The target was a staphylobilin-producing heme oxygenase from Bacillales.

Target sequence: MFAIMRSITVTEGNSHQVVERFNQADILEEQPGFVDLNIMVKQTRKGEEEVVLLFRWESEEAWKNWEKSDDHVQGHRQKAGQPKPEYVVDSTNAKYDIKAIKTGTSNITKS

Starting nanobody (VHH), numbered sequentially along the chain: DVQLVESGGGLVQPGGSLRLSCAASGFTLSDYNMSWFRQAPGKEREFIGAIMWFGGITYYADSEKGRFTISRDNSKNTLYLQMNSLRPEDTAVYYCAAADPTGSFLDFWYDYWGQGTLVTVSS

Computed backbone of the complex, before any changes:
Amino acid sequence: MFAIMRSITVTEGNSHQVVERFNQADILEEQPGFVDLNIMVKQTRKGEEEVVLLFRWESEEAWKNWEKSDDHVQGHRQKAGQPKPEYVVDSTNAKYDIKAIKTGTSNITKS
Amino acid sequence: DVQLVESGGGLVQPGGSLRLSCAASGFTLSDYNMSWFRQAPGKEREFIGAIMWFGGITYYADSEKGRFTISRDNSKNTLYLQMNSLRPEDTAVYYCAAADPTGSFLDFWYDYWGQGTLVTVSS
């Protein structure tokens, strides 16, 4: 399993705008091998805020197939001229090989 | 330490050709979606085209009529814009920009911009 972690730093009070932007319905969710997206806000009191996006794919190959797909290229083309949101201070990314997943057993229900 | 530095701009006659370069430092250019933009005086910045990080797929603005070609040289970490059949209306400052492809469908902005290189097309 493959993961991408993107960290987006925003000006104070603006993490909700990143959350809303990424919490929209998207063709990404229909792609072969897409697992999920976790949208997380770092707990802070004041100052700049951080949103972490954790994208999970069944494999790196599945992610690369999405990246080269016509749907992805056309989405990129449609938005290529849009400016960076003023509230975005910085963003970084990292790619990970997920080596193990441990699943909680007390939350599994039989109905 | 990320920089994009455009070069190759200058004065050219109508009908002429010019090749712009965009040298990247502080990152691997082929890991990013790379694009060219231009901004004419008093006008909004205009998208010209892009080269995708994976597979080198290029695409151009619908208004582009096939006079411009985007390429890259990964060994030199450099992006190129070949401009042919230049016209006075191509006079603008030309910018390169880099977008992180990760999660890119929803997150569609350019993280890095060059300072621009001036192209003047005049007789």

All structures and binding outcomes here are computed predictions, with no affinity measurements behind them.

## Round 1: F105M

The CDR3 edit F105M ranked about the same as the starting design, which remained the running best. The binder's Phe105 had rested against target Trp66, His72 and Gly75. Methionine kept these contacts, reached target Ile27 and made a backbone hydrogen bond to Asp26, while binder Thr102 lost its hydrogen bond to target Asn93. A flexible hydrophobic chain could apparently stand in for the ring.

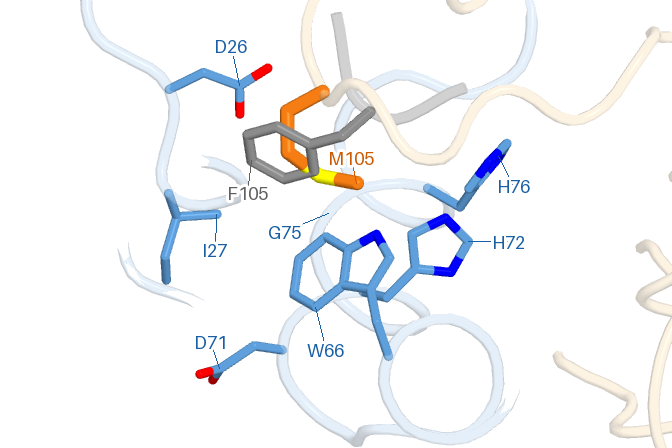
F105M, with the old side chain in gray, the new one in orange and target residues, including Asp26, Ile27, Trp66 and His72, in blue. In every panel, a dashed line is a polar contact in that particular model; the text follows the consensus of the predictions, so the two can differ.

## Round 2: F54T

With F54T in CDR2, the design ranked worse than the running best. The binder's Phe54 had lain against target Lys64 and Lys68, whose long hydrocarbon stems offer a nonpolar surface despite their charged tips. The variant could not be placed reliably on the target, so its contacts were unknown, but threonine may have been too short and polar to cover those stems.

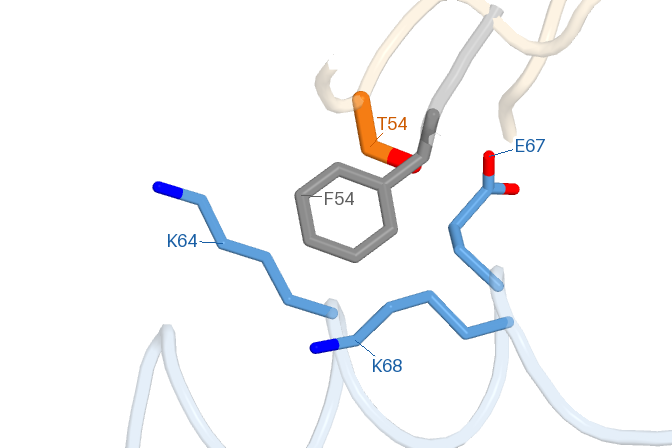
F54T beside target Lys64, Glu67 and Lys68.

## Round 3: T102F

T102F, in CDR3, ranked worse and was not kept. The binder's Thr102 had touched Ile4 and Asn93 on the target's strands and formed a hydrogen bond with the latter. No dependable model of the new complex emerged. Phenylalanine lacks the hydroxyl and is much bulkier, so it may have crowded this part of the loop.

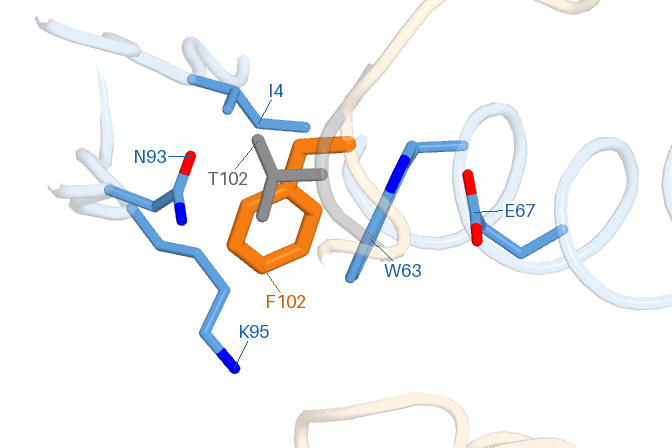
T102F with target Ile4, Trp63, Glu67, Asn93 and Lys95.

## Round 4: I57D

The CDR2 variant I57D ranked worse than the running best. The binder's Ile57 had only grazed target Lys68, and the variant's binding geometry was uncertain. Aspartate can in principle pair with lysine, but no benefit appeared here, and so slight an original contact did not explain the decline.

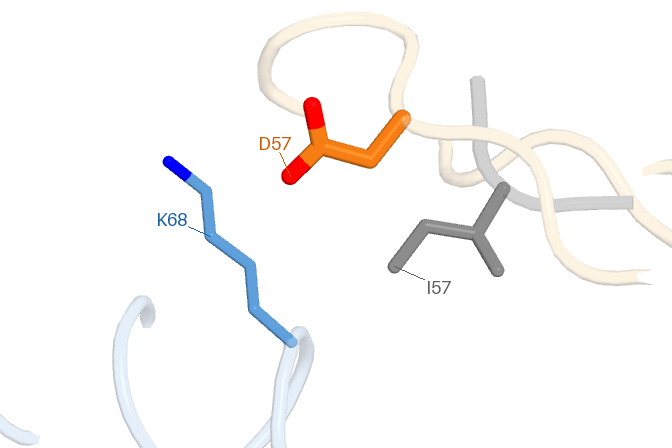
I57D next to target Lys68.

## Round 5: D107Q

Introducing D107Q into CDR3 left the ranking essentially unchanged, and the starting design stayed the running best. The binder's Asp107 had formed a salt bridge with target Arg6 and touched Phe22. Neutral glutamine simply leaned against that arginine. Binder Met52 also lost contact with target His76, and binder Phe108 with target Ala80. The charge at position 107 therefore seemed dispensable in this background.

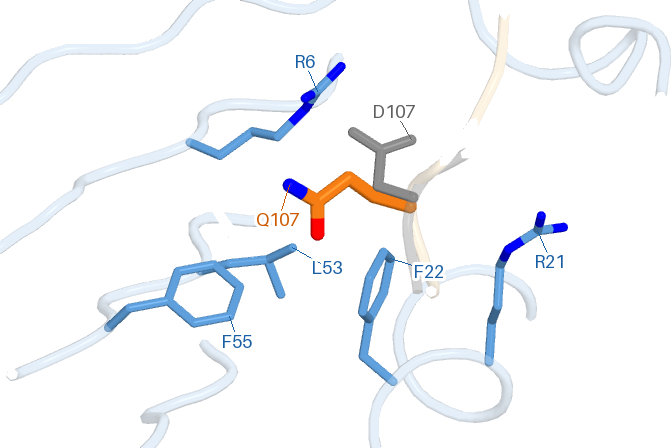
D107Q among target residues including Arg6, Arg21 and Phe22.

## Round 6: Y59H

Y59H in CDR2 gave a design that ranked worse. The binder's Tyr59 had stretched across Val73, His76 and Arg77 on a target helix, with a hydrogen bond to His76. The histidine variant had no trustworthy placement. Its smaller, more polar ring probably could not span the same helical surface.

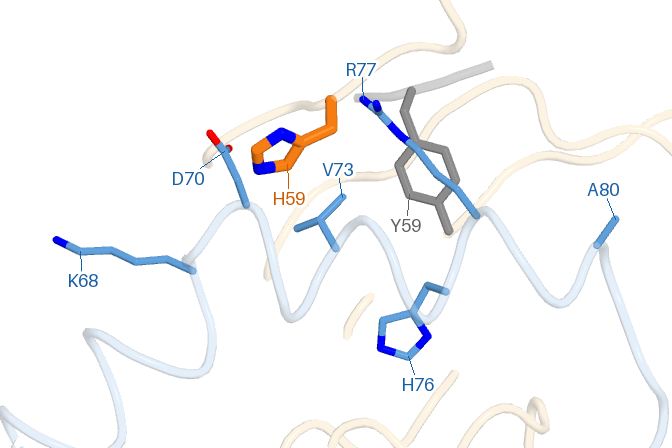
Y59H near target residues including Val73, His76 and Arg77.

## Round 7: Y59N/W109E

The paired edits Y59N/W109E ranked worse than the running best. Binder Tyr59 had covered the target helix around His76, while Trp109 in CDR3 had nestled among target Ile8, Arg21, Lys84, Pro85 and Val88. The prediction did not settle on a complex. Exchanging large aromatic groups for smaller polar or charged ones plausibly removed nonpolar packing, although the cost could not be divided between the edits.

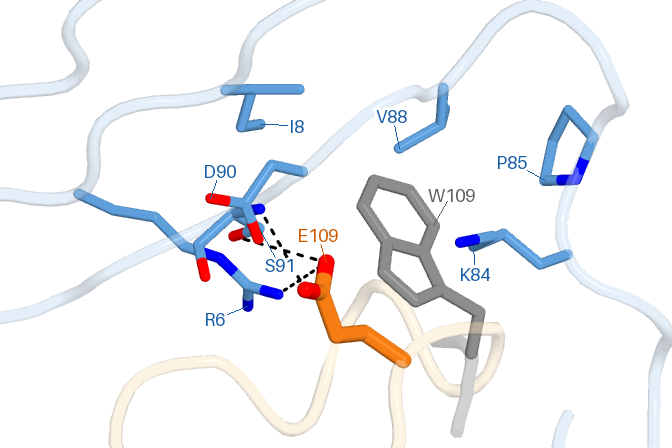
W109E with surrounding target residues, including Ile8, Lys84, Pro85 and Val88.

## Round 8: F108N

The CDR3 edit F108N ranked better, and this variant became the running best. The binder's Phe108 had rested against target His76, Lys79 and Ala80. Asparagine stayed in contact with target His76, hydrogen-bonded to it, and also bonded to the backbone of His76 and Lys79. Backbone groups near a helix end often lack partners, which may explain why an amide suited this site.

Elsewhere, salt bridges appeared between binder Asp107 and target Arg21 and between binder Asp111 and target Lys84. Binder Asp111 gave up its bridge to target Arg6, and binder Thr102 its hydrogen bond to target Asn93.

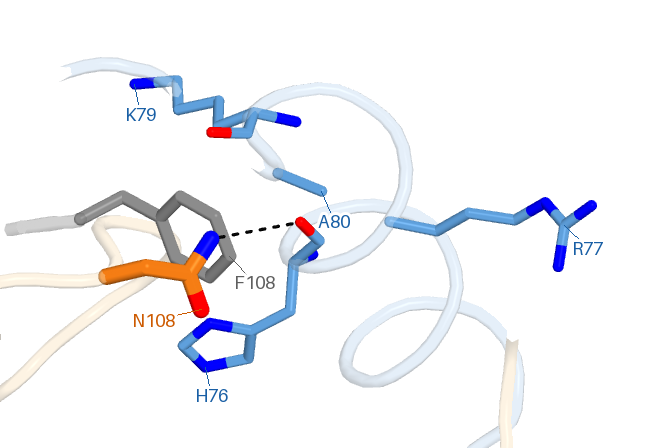
F108N alongside target His76, Arg77, Lys79 and Ala80.

## Round 9: A99D

Added to the F108N design, A99D ranked worse. The binder's Ala99, in CDR3, had made no persistent contact with the target, and aspartate only brushed target His76. Although some packing was gained elsewhere, binder Asn108 lost its hydrogen bond to the backbone of target Lys79, and binder Trp109 lost contact with target Ile8. A charge with no evident partner may have disturbed the loop.

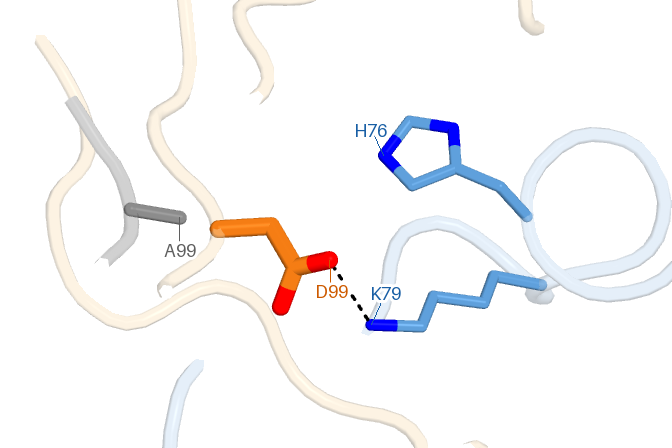
A99D with target His76 and Lys79.

## Round 10: D107E/W109L

Together, the CDR3 edits D107E/W109L ranked far worse. In the running best, binder Asp107 formed salt bridges with target Arg21 and Lys79, and binder Trp109 sat among target Arg6, Ile8, Phe22, Lys84, Pro85 and Val88. The variant yielded no credible bound arrangement. A longer acid might have misplaced the charge, and leucine might have underfilled the tryptophan site, but this round could not separate those possibilities.

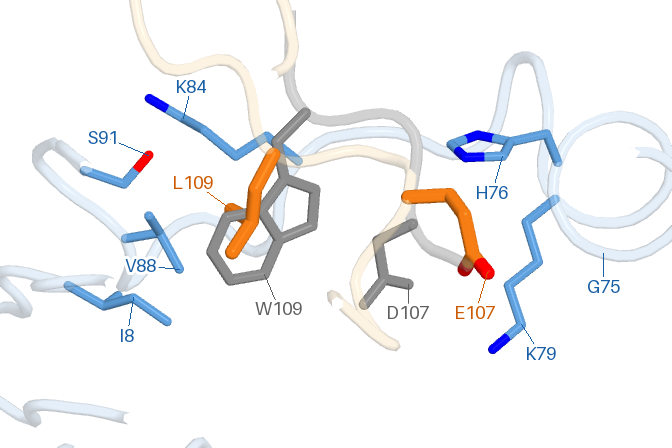
D107E/W109L amid target residues including Ile8, Lys79, Lys84 and Val88.

## Round 11: F54V

The F54V variant ranked worse, so the F108N design remained the running best. There, binder Phe54 touched target Lys68, whereas valine touched Lys64, Glu67 and Lys68. Binder Asp100 gained a salt bridge to target Arg6, but binder Asp107 lost its bridge to target Arg21 and binder Ile57 parted from target Val73. The local contacts did not account for the result, and touching more residues need not mean packing more snugly.

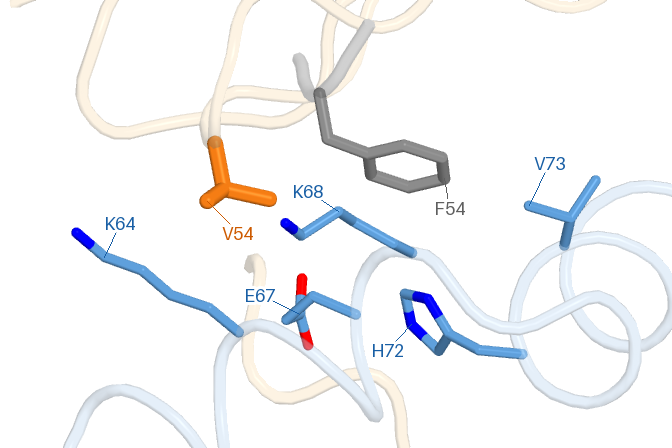
F54V facing target residues including Lys64, Glu67 and Lys68.

## Round 12: Y59E

With Y59E, the design ranked far worse than the running best. The binder's Tyr59 had lain against target His76 and Arg77, and the glutamate variant was modelled with too little certainty to assign contacts. The nearby arginine evidently did not make an acid suitable. Taken with Y59H, this suggested that the site depended on the broad face of the tyrosine ring.

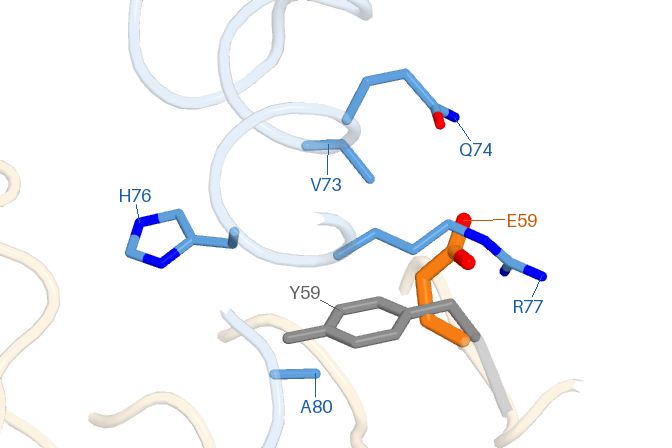
Y59E, laid onto the earlier design's pose, with target residues including Val73, His76 and Arg77.

## Round 13: D107E

On its own, D107E ranked far worse. Binder Asp107 had bridged target Arg21 and Lys79, and no reliable complex was obtained with glutamate. This edit was thus enough for a large decline, leaving the role of W109L in round 10 unresolved.

Glutamate keeps the charge but extends it by a methylene group, which may have spoiled the salt-bridge geometry. Length alone was an incomplete explanation, since the similarly long glutamine had been tolerated, albeit before F108N, when binder Asp107 paired with target Arg6.

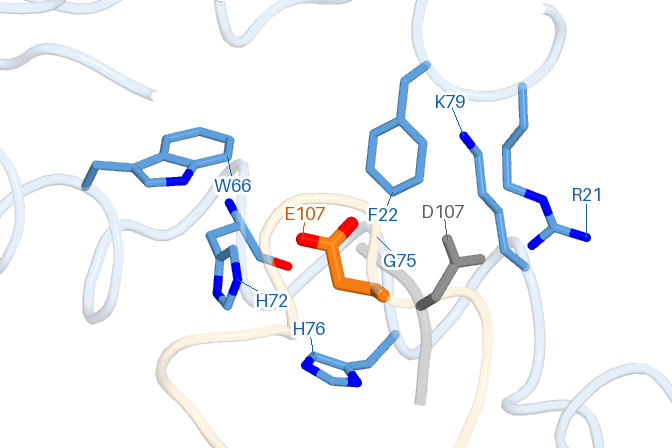
D107E surrounded by target residues including Arg21, Phe22 and Lys79.

## Round 14: F105L

F105L ranked far better and was carried forward with F108N. In the previous running best, binder Phe105 had lain against target Phe22, Asp26 and Leu28. Leucine instead settled against the target's helical residues Ile27, His72, Gly75 and His76. Binder Asp100 gained a salt bridge to target Lys95, binder Pro101 met target Trp63, and binder Phe37 met target Gly81. Binder Thr102 left target Ile4 and Asn93, and the bridge from binder Asp107 to target Arg21 disappeared.

The compact, branched side chain may have fitted between the helices and allowed CDR3 to reseat. Methionine had reached a similar patch without benefit, so leucine's shape, the presence of F108N, or both probably mattered.

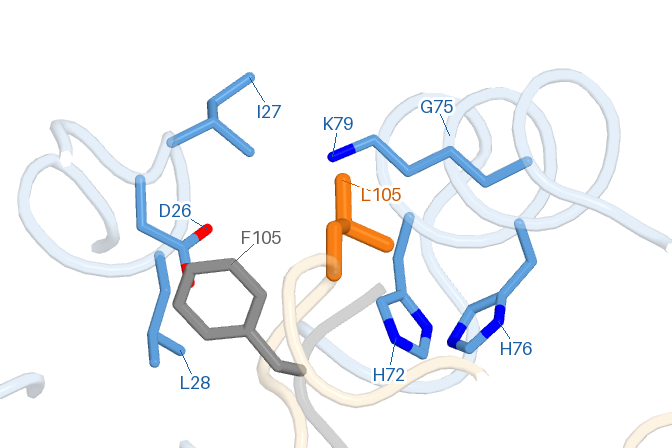
F105L among target residues including Ile27, His72, Gly75 and His76.

## Round 15: F54I/D100N

The combination F54I/D100N ranked better, and both edits entered the running best. Binder Phe54 had touched target Lys64 and Lys68, and isoleucine added Glu67. Binder Asp100 had hydrogen-bonded to target Asn93 and formed a salt bridge with Lys95, whereas asparagine retained only packing against Asn93. Binder Tyr59 also reached target Val73, and binder Trp109 reached target Ser91.

Isoleucine may have covered the lysine stems more fully than valine or threonine could, or a neutral position 100 may have been easier to bury. Neither edit was tested alone, so neither could be given the credit.

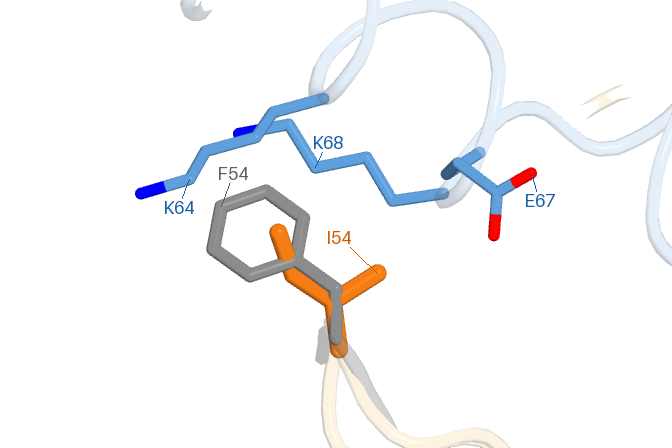
F54I against target Lys64, Glu67 and Lys68.

## Round 16: Y59V/D111Y

Y59V/D111Y ranked worse than the running best, and neither edit was retained. Valine at binder position 59 kept tyrosine's contacts with target Val73 and Arg77 but not His76. In CDR3, binder Asp111 had made a salt bridge with target Arg6 and a hydrogen bond to Ser91; tyrosine replaced these with packing against Arg6, Lys84 and Ser91. Among other shifts, binder Leu105 lost its contact with target Ile27 and its backbone hydrogen bond to Lys79. Reduced helix coverage, the missing charge pair, or both could have been responsible.

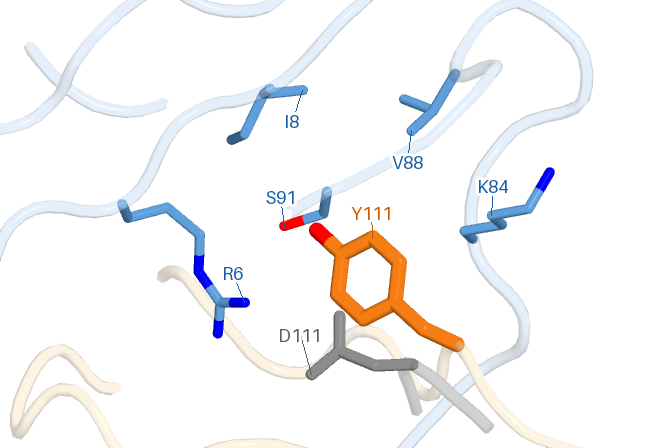
D111Y near target residues including Arg6, Lys84 and Ser91.

## Round 17: W53R

The CDR2 edit W53R ranked far worse. The binder's Trp53 had covered target Trp63, Lys64 and Glu67, with a hydrogen bond to the glutamate. Arginine still touched target Trp63 and formed a salt bridge with Glu67, but it left Lys64 and brought positive charge close to Lys95. Binder Gly103 also lost its backbone hydrogen bond to target Glu67. Repulsion and the loss of aromatic surface probably outweighed the new salt bridge.

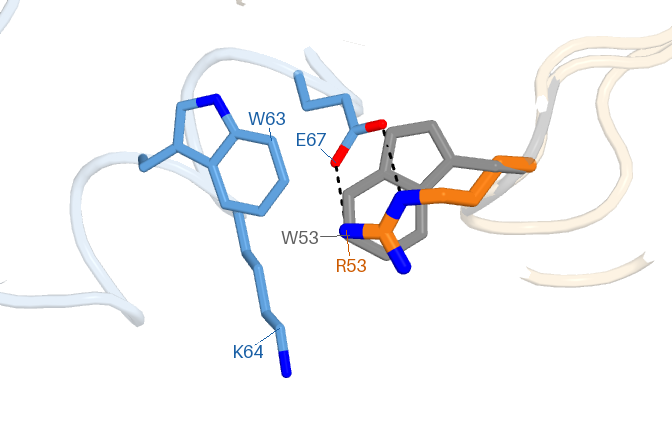
W53R beside target Trp63, Lys64 and Glu67.

## The final design

The overall best was the design from round 15, carrying F54I/D100N/F105L/F108N. It ranked far better than the starting nanobody, and its interface was predicted with confidence.

Final sequence: DVQLVESGGGLVQPGGSLRLSCAASGFTLSDYNMSWFRQAPGKEREFIGAIMWIGGITYYADSEKGRFTISRDNSKNTLYLQMNSLRPEDTAVYYCAAANPTGSLLDNWYDYWGQGTLVTVSS

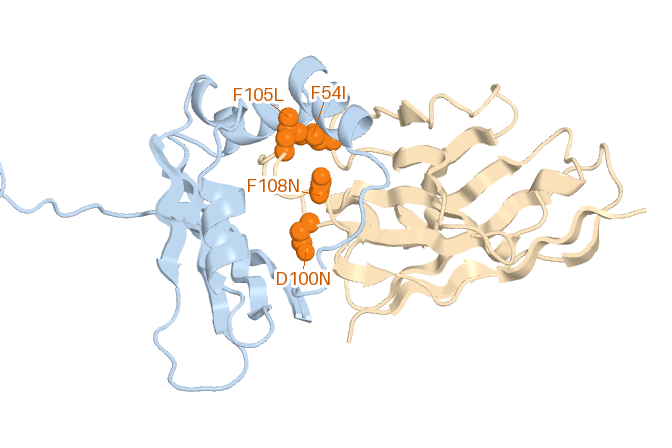
The whole final complex, with the target in pale blue, the binder in pale orange and the side chains that differ from the start as orange spheres.

## What the predictions favored

CDR3 carried much of the modelled interface. The predictions favored a compact hydrophobic leucine at binder position 105, against target Ile27, Gly75 and His76. At 108 they preferred a small hydrogen-bonding amide, which in the final model bonded to target Arg21 and Gln82. Binder Trp109 occupied a broad site around target Ile8, Phe22, Pro85 and Val88, while binder Asp107 and Asp111 paired with target Arg6. The case for keeping binder Trp109 and Asp111 was less direct, because each was changed only alongside another edit.

In CDR2, the predictions favored large aromatic side chains on the target's helices: tryptophan at 53 over target Trp63, Lys64 and Glu67, and tyrosine at 59 over target Val73, His76 and Arg77. Binder position 54 appeared to need a hydrophobic group larger than valine, with isoleucine favored jointly with asparagine at 100. Framework contacts, including binder Asp62 with target Arg77, completed the interface but were not tested.

The predictions disfavored aromatic bulk at binder position 102, new acids at 57, 59 or 99, glutamate at 107 and arginine at 53. A nearby opposite charge on the target was not sufficient reason to add a charged residue, particularly in place of a well-packed aromatic ring.